Researcher: The target is a YceI family protein from Flavobacteriaceae, possibly just one domain of it: MKSLVYLQFIFVALVLYSSSYKSVKVNILKNSKIAIHGSSNVNKFICEYENVINLSNDIINYSLDDNQIKLKDTELLLNTKAFDCGNKGMNRDFKSLLNADKYENIKIQVLSIMPEKDCISITSNISISGHQKQYKFTVNASKNGSYKGSLDLNICDFDLKPPTKMLGLVKVDETITIEFDVYFEIEKI

The starting design is a 67-residue minibinder: MSFFEKTKKVIRYLVKNGDDSADKLFFALLANPGNKELREVLKEIKEKQKKKGGKEVVKLIEEALRS

Modelled complex:
Amino acid sequence: MKSLVYLQFIFVALVLYSSSYKSVKVNILKNSKIAIHGSSNVNKFICEYENVINLSNDIINYSLDDNQIKLKDTELLLNTKAFDCGNKGMNRDFKSLLNADKYENIKIQVLSIMPEKDCISITSNISISGHQKQYKFTVNASKNGSYKGSLDLNICDFDLKPPTKMLGLVKVDETITIEFDVYFEIEKI
Amino acid sequence: MSFFEKTKKVIRYLVKNGDDSADKLFFALLANPGNKELREVLKEIKEKQKKKGGKEVVKLIEEALRS
């Protein structure tokens, strides 16, 4: 009966492991905003996200240590076809850049949340077009109860090529700025 | 120590003791660092701890509120 004793011991260890994580239900509210700011050598443009920001699971598992929240498997999903860049041509170019027919979502996995004296520090893995990179950035709680921040990223880090226009005379900058203003509700389970 | 740092000390103690009030205080710290609502959450946790006999937590909270 040594195997039965091992099974009981493994079960207790698994239960203790599970009890280190807590769960909340999170809803990201529809008034949340995400905008991507880009530029070329001749102009600037804005692509606004025009859909609900989904979570892969609205049940969020987290653990709290003495200075941060660590999250397990928490992903925000942005539909790659849901950006409006202000005209049909740019919308088509943006979907093509993201390979939106193959990759339905930009994925933002939130790894940790740390309060600082004057801001909140976020660590995330961002996946675009099958490539992933980790970013650390800051957000601030707004007076309206939202969380605001911005993040610069280089699209070449995701093997995306900046588009060119007019036989190469117009070149889009590889660095973009993501600005966001996120509202959410937390519900105890 | 600042109010922010004393509040983190309270959170650290609550986490070490497995007290789920740590989560409420941490979320309040994320939402409203250094404002009056955070102080009200600290006062609420203090009263709950008094009922439980949590003398050390009460002392730490009182130190934070005096900042």
């Amino acid at each position: 009966m040594k195997s039965l004793v091992y099974l009981q011991f493994i079960f207790v260890a698994l239960v203790l492991y599970s009890s280190s994580y807590k769960s909340v239900k999170v809803n990201i509210l529809k008034n949340s905003k995400i905008a991507i700011h880009g530029s070329s050598n001749v102009n600037k443009f804005i692509c606004e996200y025009e859909n609900v920001i989904n979570l892969s699971n609205d049940i969020i598992n987290y653990s709290l240590d003495d200075n941060q929240i660590k999250l397990k498997d928490t992903e925000l999903l942005l539909n790659t076809k849901a950006f409006d860049c202000g005209n049909k041509g740019m919308n088509r170019d943006f979907k093509s850049l993201l390979n939106a027919d193959k990759y339905e979502n930009i994925k933002i996995q939130v790894l940790s949340i740390m309060p600082e004296k004057d801001c909140i520090s976020i660590t995330s893995n961002i996946s675009i077009s099958g490539h992933q990179k980790q970013y650390k950035f800051t957000v601030n709680a707004s007076k309206n109860g939202s969380y605001k921040g911005s993040l610069d990223l280089n699209i070449c880090d995701f093997d995306l090529k900046p588009p060119t226009k007019m036989l190469g005379l117009v070149k889009v900058d590889e660095t973009i700025t993501i600005e966001f203003d996120v509202y959410f509700e937390i519900e105890k389970i | 120590m600042s109010f922010f740092e004393k509040t983190k000390k309270v959170i650290r103690y609550l986490v070490k003791n497995g007290d789920d009030s740590a989560d409420k205080l941490f979320f309040a710290l994320l939402a409203n660092p250094g404002n009056k609502e955070l102080r009200e959450v600290l006062k609420e946790i203090k009263e709950k701890q008094k009922k439980k006999g949590g003398k050390e937590v009460v002392k730490l909270i009182e130190e934070a509120l005096r900042s």

Where do they meet?

Modeller: The structures and outcomes here are all computed, and none is measured. The binder's second helix lays F26, F27, L29 and L30 on a largely nonpolar strand surface around target Y62, L64, I69, I113, P115 and I120, while binder D23 pairs with target K22. The first helix reaches the target's loops, with F4 near E116 and K117, and R12 and V15 near D65 and D66.

Researcher: What about K8Y+F26I? Binder K8 grazes target N67 and P115, and F26 rests on target L64, N67, Q68, I69 and P115.

Modeller: It ranks far worse, and no reliable complex emerges. Tyrosine may crowd the loop, or branched isoleucine may fit less well than the ring, but their effects cannot be separated.

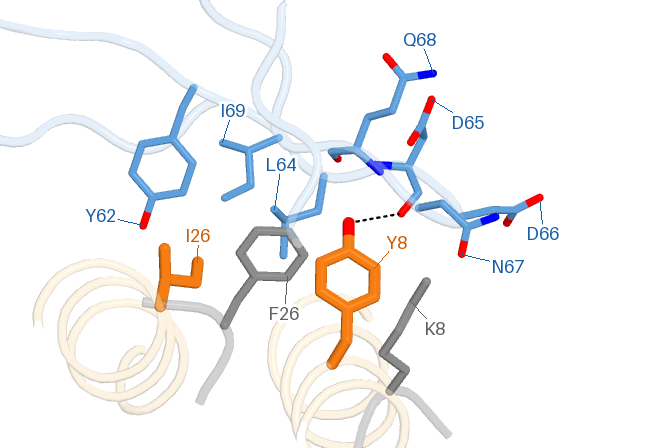
K8Y+F26I near target L64, N67 and I69, with old side chains gray, new ones orange and target residues blue. Each close-up shows one of several predicted models, with close polar atoms joined by dashes; the discussion ignores those that don't recur across predictions.

Researcher: And K8Q+N32G? Binder K8 has those same faint contacts, and loop residue N32 has no steady partner.

Modeller: This is a predicted gain, and the variant becomes the parent sequence. Q8 still only grazes target N67 and P115, G32 finds no partner, and binder F27 loses target I69. The contacts do not explain the gain.

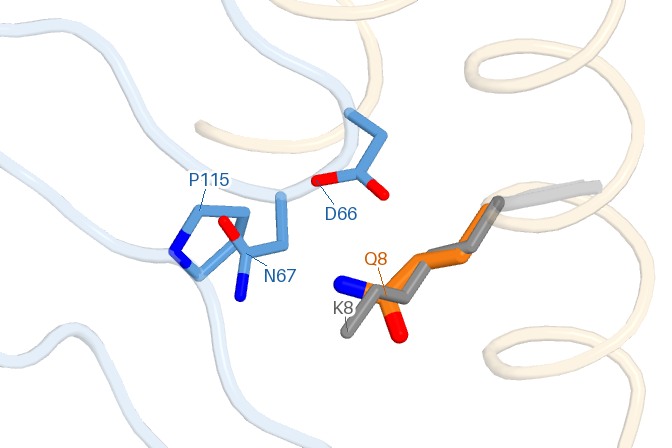
K8Q beside target D66, N67 and P115.

Researcher: Y13E+N17Q+G34S changes two first-helix residues and a loop glycine, none in steady contact with the target. How does it fare?

Modeller: It ranks worse. The new residues make no steady contact either, so any cause may lie within the binder's own fold.

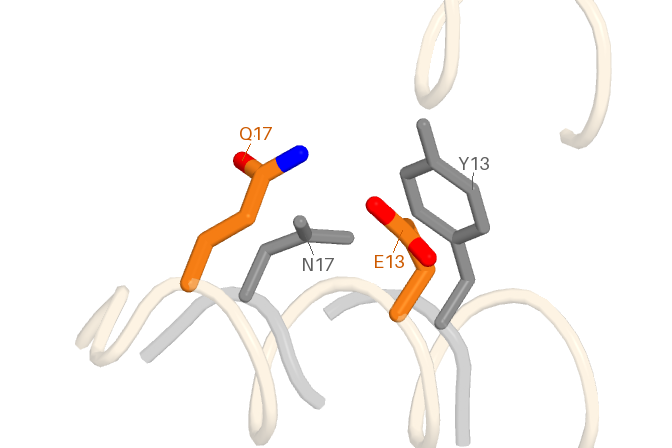
Y13E+N17Q, with no target residue close enough to draw.

Researcher: In I11N+F26M+R39K, binder I11 brushes target D66, F26 covers the patch around target L64, I69 and P115, and third-helix R39 has no partner.

Modeller: Predicted binding is improved, and all three swaps carry forward. M26 keeps the ring's partners, and N11 brushes target D66 and N67. Binder Q8 gains a hydrogen bond to the target's P115 backbone, while L30 gains target I69 and a backbone hydrogen bond to target Y147. Binder F4 loses target P115, and D20 loses a salt bridge to target K22. Flexible methionine may let the helix settle differently, though no swap is isolated.

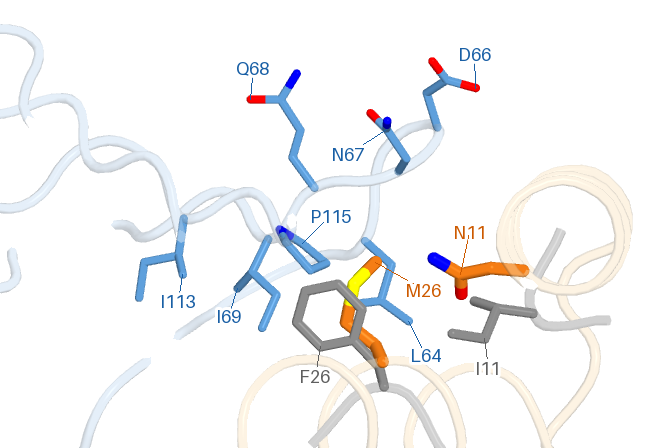
F26M+I11N among target L64, D66, N67, I69 and P115.

Researcher: What of F4K+Q8K+D23E? Binder F4 lies against target E116 and K117, Q8 bonds to the target's P115 backbone, and D23 has a salt bridge to target K22 and a hydrogen bond to Y62.

Modeller: The predicted loss is large. K4 has no steady contact, whereas K8 keeps the backbone bond and leans on target P115 and E116, and E23 keeps both polar links. The missing ring at position 4 is the likeliest cause.

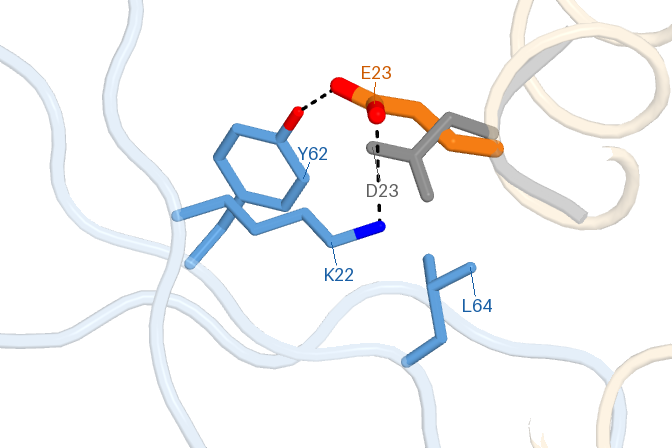
D23E with target K22, Y62 and L64.

Researcher: Take Q8K+D23E+M26I+R66A. Binder Q8 and D23 hold the same polar links, M26 fills the central patch, and the binder's own R66, in the fourth helix, has no partner.

Modeller: By the model, it is less likely to bind. K8 shifts to target N67, which binder R12 now also hydrogen-bonds. E23 and I26 keep their main partners, and A66 has none. Losing the bond to target P115 or changing shape at position 26 may matter, but neither is established.

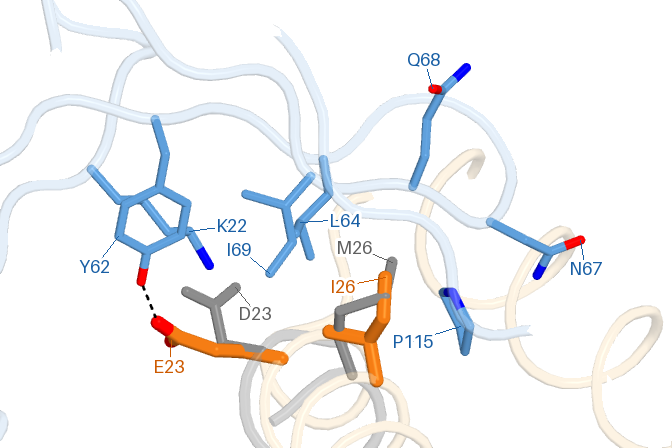
M26I+D23E near target K22, Y62, L64 and I69.

Researcher: How about F4E+Q8K, with binder F4 on target E116 and K117, and Q8 bonded to target P115?

Modeller: It is predicted to impair binding severely. E4 loses steady contact, and K8 only skims the target's loops. Both charges have now failed to hold this spot, suggesting that the ring covers the side-chain carbons of target E116 and K117. Q8K accompanies both swaps, though, and may share the blame.

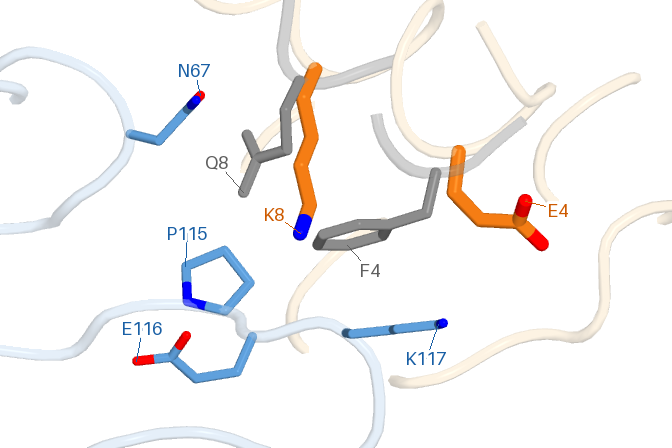
Q8K+F4E beside target N67, P115, E116 and K117.

Researcher: Q8A+V15G removes that Q8 bond and changes binder V15, which sits on target L64, D65 and D66.

Modeller: Predicted binding is greatly reduced. A8 just reaches target N67, and G15 has no steady contact. Binder F4 regains target P115 and N11 bonds to target N67, without making up the loss. Glycine offers no side chain to cover target L64 and may also loosen the helix.

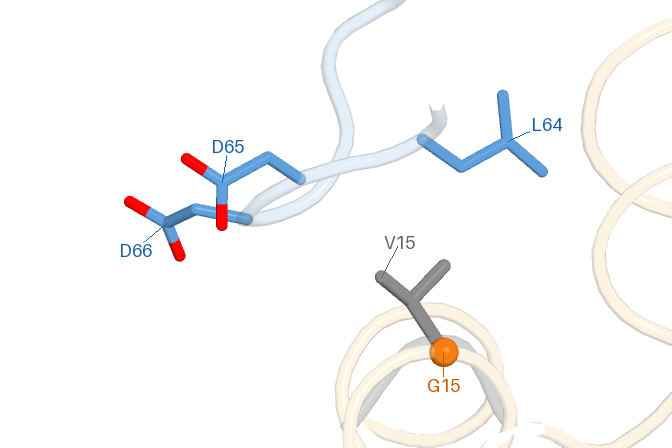
V15G opposite target L64, D65 and D66.

Researcher: What happens with V15A+F27Y+L30A? Besides V15, it changes binder F27, on target Y62 and I69, and L30, nestled among target I69, I113, P115 and I120.

Modeller: It ranks far worse, with no dependable docking. The alanines presumably leave nonpolar surface uncovered, and tyrosine adds a hydroxyl that may lack a partner.

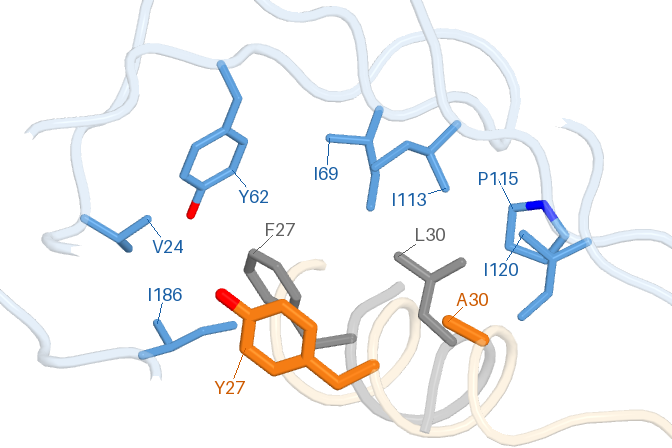
L30A+F27Y near target Y62, I69, I113, P115 and I120.

Researcher: Consider Q8D+D23E+G34S+K43R. Binder Q8 bonds to target P115, D23 links to target K22 and Y62, and G34 and K43 have no steady partners.

Modeller: This variant is more likely to bind, by the model, and becomes the parent sequence. D8 only brushes target N67, so the P115 bond is dispensable. E23 keeps both links and lies against target Y62, binder R12 gains a salt bridge to target D66, and S34 and R43 stay clear. Glutamate's reach and the new bridge may help, but D23E and G34S also appear in losing variants, so neither guarantees a gain.

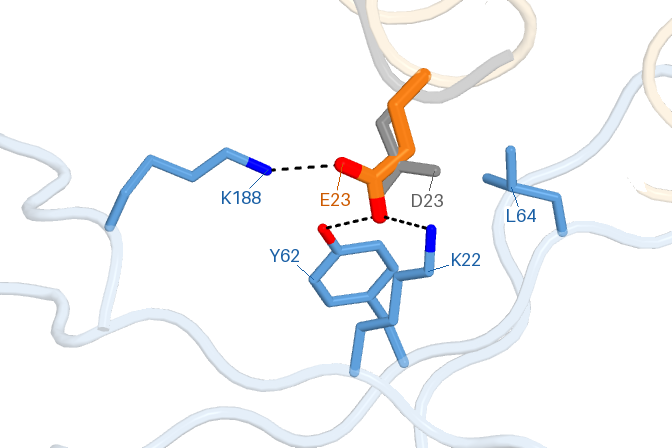
D23E with target K22, Y62, L64 and K188.

Researcher: And R12V+V15A+A22G+L30E? Binder R12 bridges to target D66, V15 rests on target L64, A22 grazes it, and L30 sits in the isoleucine cluster.

Modeller: That brings a large predicted loss and no trustworthy placement. Valine cannot form the salt bridge, and glutamate would put a charge among nonpolar side chains. The smaller residues at 15 and 22 may add to the damage.

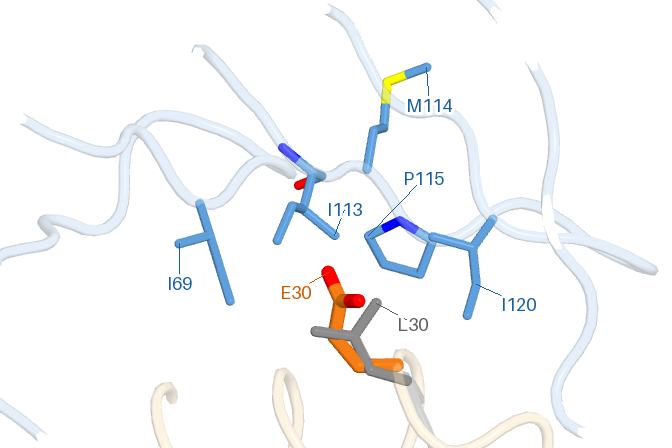
L30E overlaid on the parent's pose, near target I69, I113, P115 and I120.

Researcher: In D8S+E23Q+M26F+L30S, binder D8 brushes target N67, E23 pairs with target K22 and Y62, and M26 and L30 cover the nonpolar patch.

Modeller: It is far less likely to bind, and the model cannot place it reliably. Phenylalanine occupies position 26 in the starting interface, so the likelier causes are small, polar S30 and the charge lost opposite target K22.

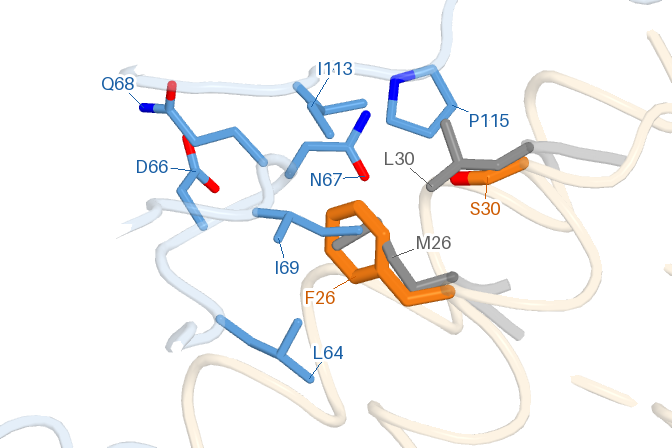
M26F+L30S near target L64, I69, I113 and P115.

Researcher: What about D8E+V15F+E23N? Binder D8 is at the rim by target N67, V15 is against target L64 to D66, and E23 holds target K22.

Modeller: Predicted binding drops sharply, leaving the arrangement uncertain. Phenylalanine may be too bulky for valine's place, and neutral asparagine cannot keep the salt bridge.

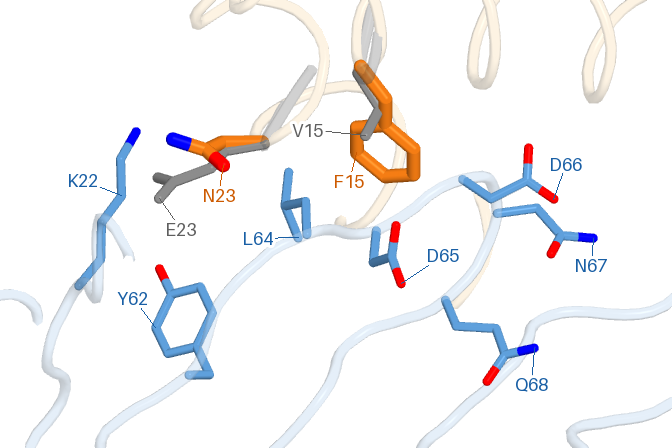
V15F+E23N overlaid on the parent's pose, near target K22, Y62, L64 and D66.

Researcher: F4D+R12Y+V15Y+A22T alters binder F4 on target E116 and K117, R12 on target D66 and N67, and V15 and A22 by target L64.

Modeller: It ranks much worse, without a credible complex. It removes the ring at 4 and the charge at 12 while adding bulk near target L64, and any of these could be responsible.

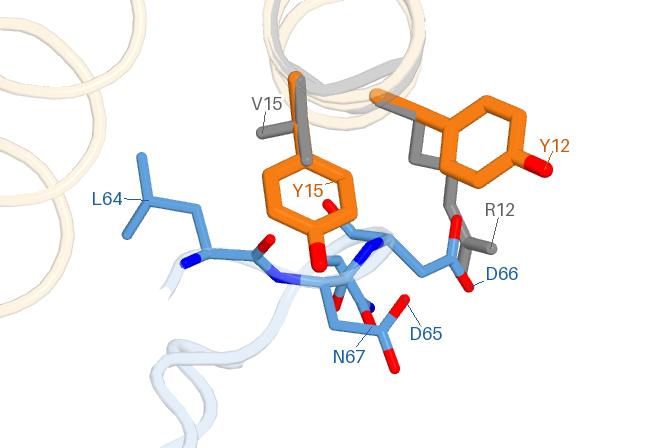
V15Y+R12Y overlaid on the parent's pose, beside target L64, D65, D66 and N67.

Researcher: How does F4L+V15Y+A22M do? Again binder F4 lies on target E116 and K117, with V15 and A22 flanking target L64.

Modeller: The predicted loss is again large, and the docking is unresolved. Leucine keeps position 4 nonpolar, so crowding around target L64 is a plausible cause, though leucine itself may be a poor substitute.

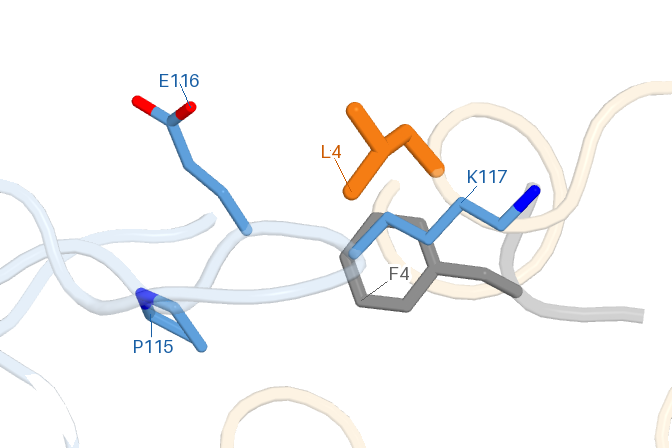
F4L overlaid on the parent's pose, beside target P115, E116 and K117.

Researcher: And D8N+N11H+A22V+E23D? Binder D8 and N11 skim the target's N67 loop, A22 grazes target L64, and E23 links to target K22 and Y62.

Modeller: It is predicted to impair binding greatly, with no settled placement. Aspartate at 23 makes both links in earlier parents, so the larger H11 or branched V22 may be more to blame.

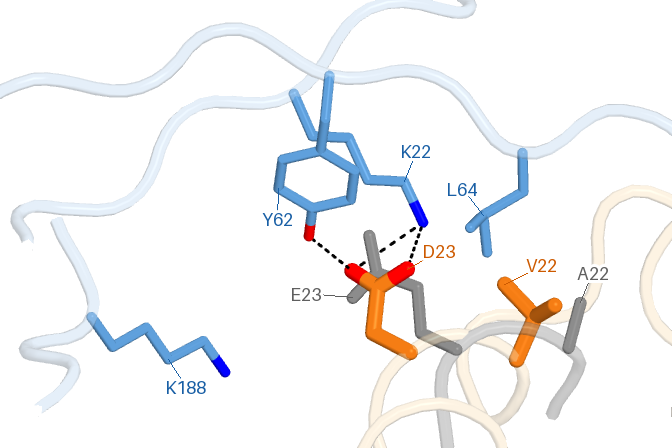
E23D+A22V near target K22, Y62, L64 and K188.

Researcher: What of L30V+G32L? Binder L30 fills the isoleucine cluster, its backbone bonded to target Y147, and G32 just reaches target A141.

Modeller: It ranks worse. V30 keeps the nonpolar partners but loses the Y147 bond, while L32 spreads onto target C119, I120, N140 and A141. Added contact does not ensure a gain: valine may fill the space less well, or the loop may need glycine's flexibility.

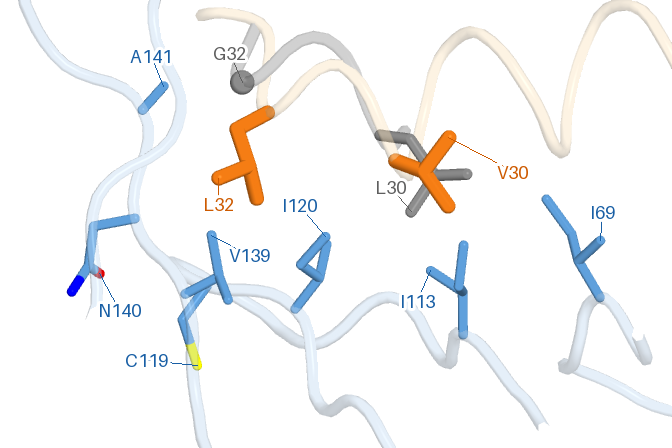
L30V+G32L near target I69, I113, C119, I120 and A141.

Researcher: Which design comes out best?

Modeller: The one carrying K8D+I11N+D23E+F26M+N32G+G34S+R39K+K43R, which ranks far better than the start and has a confidently predicted interface: MSFFEKTDKVNRYLVKNGDDSAEKLMFALLAGPSNKELKEVLREIKEKQKKKGGKEVVKLIEEALRS

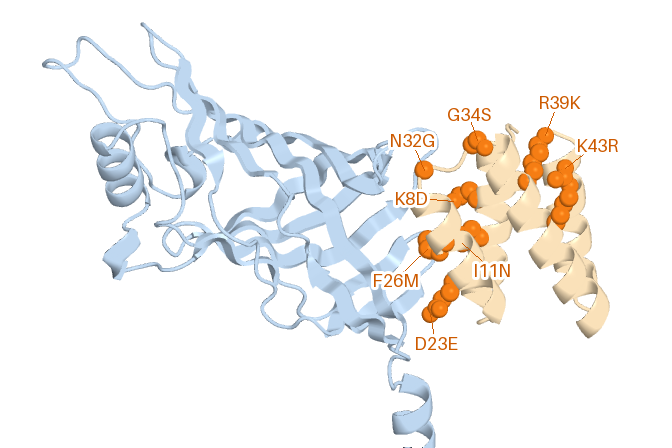
The final complex, with the target pale blue, the binder pale orange and side chains differing from the start as orange spheres.

Researcher: So what does this target want from a binder?

Modeller: The predictions favor a nonpolar second-helix face: methionine at 26 over target L64, I69 and P115, F27 on target Y62 and I69, L29 on target P115, and leucine at 30 among the target's isoleucines. Around it, they favor an acid at 23 for target K22 and Y62, arginine at 12 for target D66, phenylalanine at 4 against target E116 and K117, and valine at 15 beside target L64, with alanine at 22.

They disfavor charge at 4, smaller or polar residues at 30, a neutral residue at 23, and either shrinking or enlarging 15 and 22. Every variant combines swaps, so these preferences are inferred from patterns across them.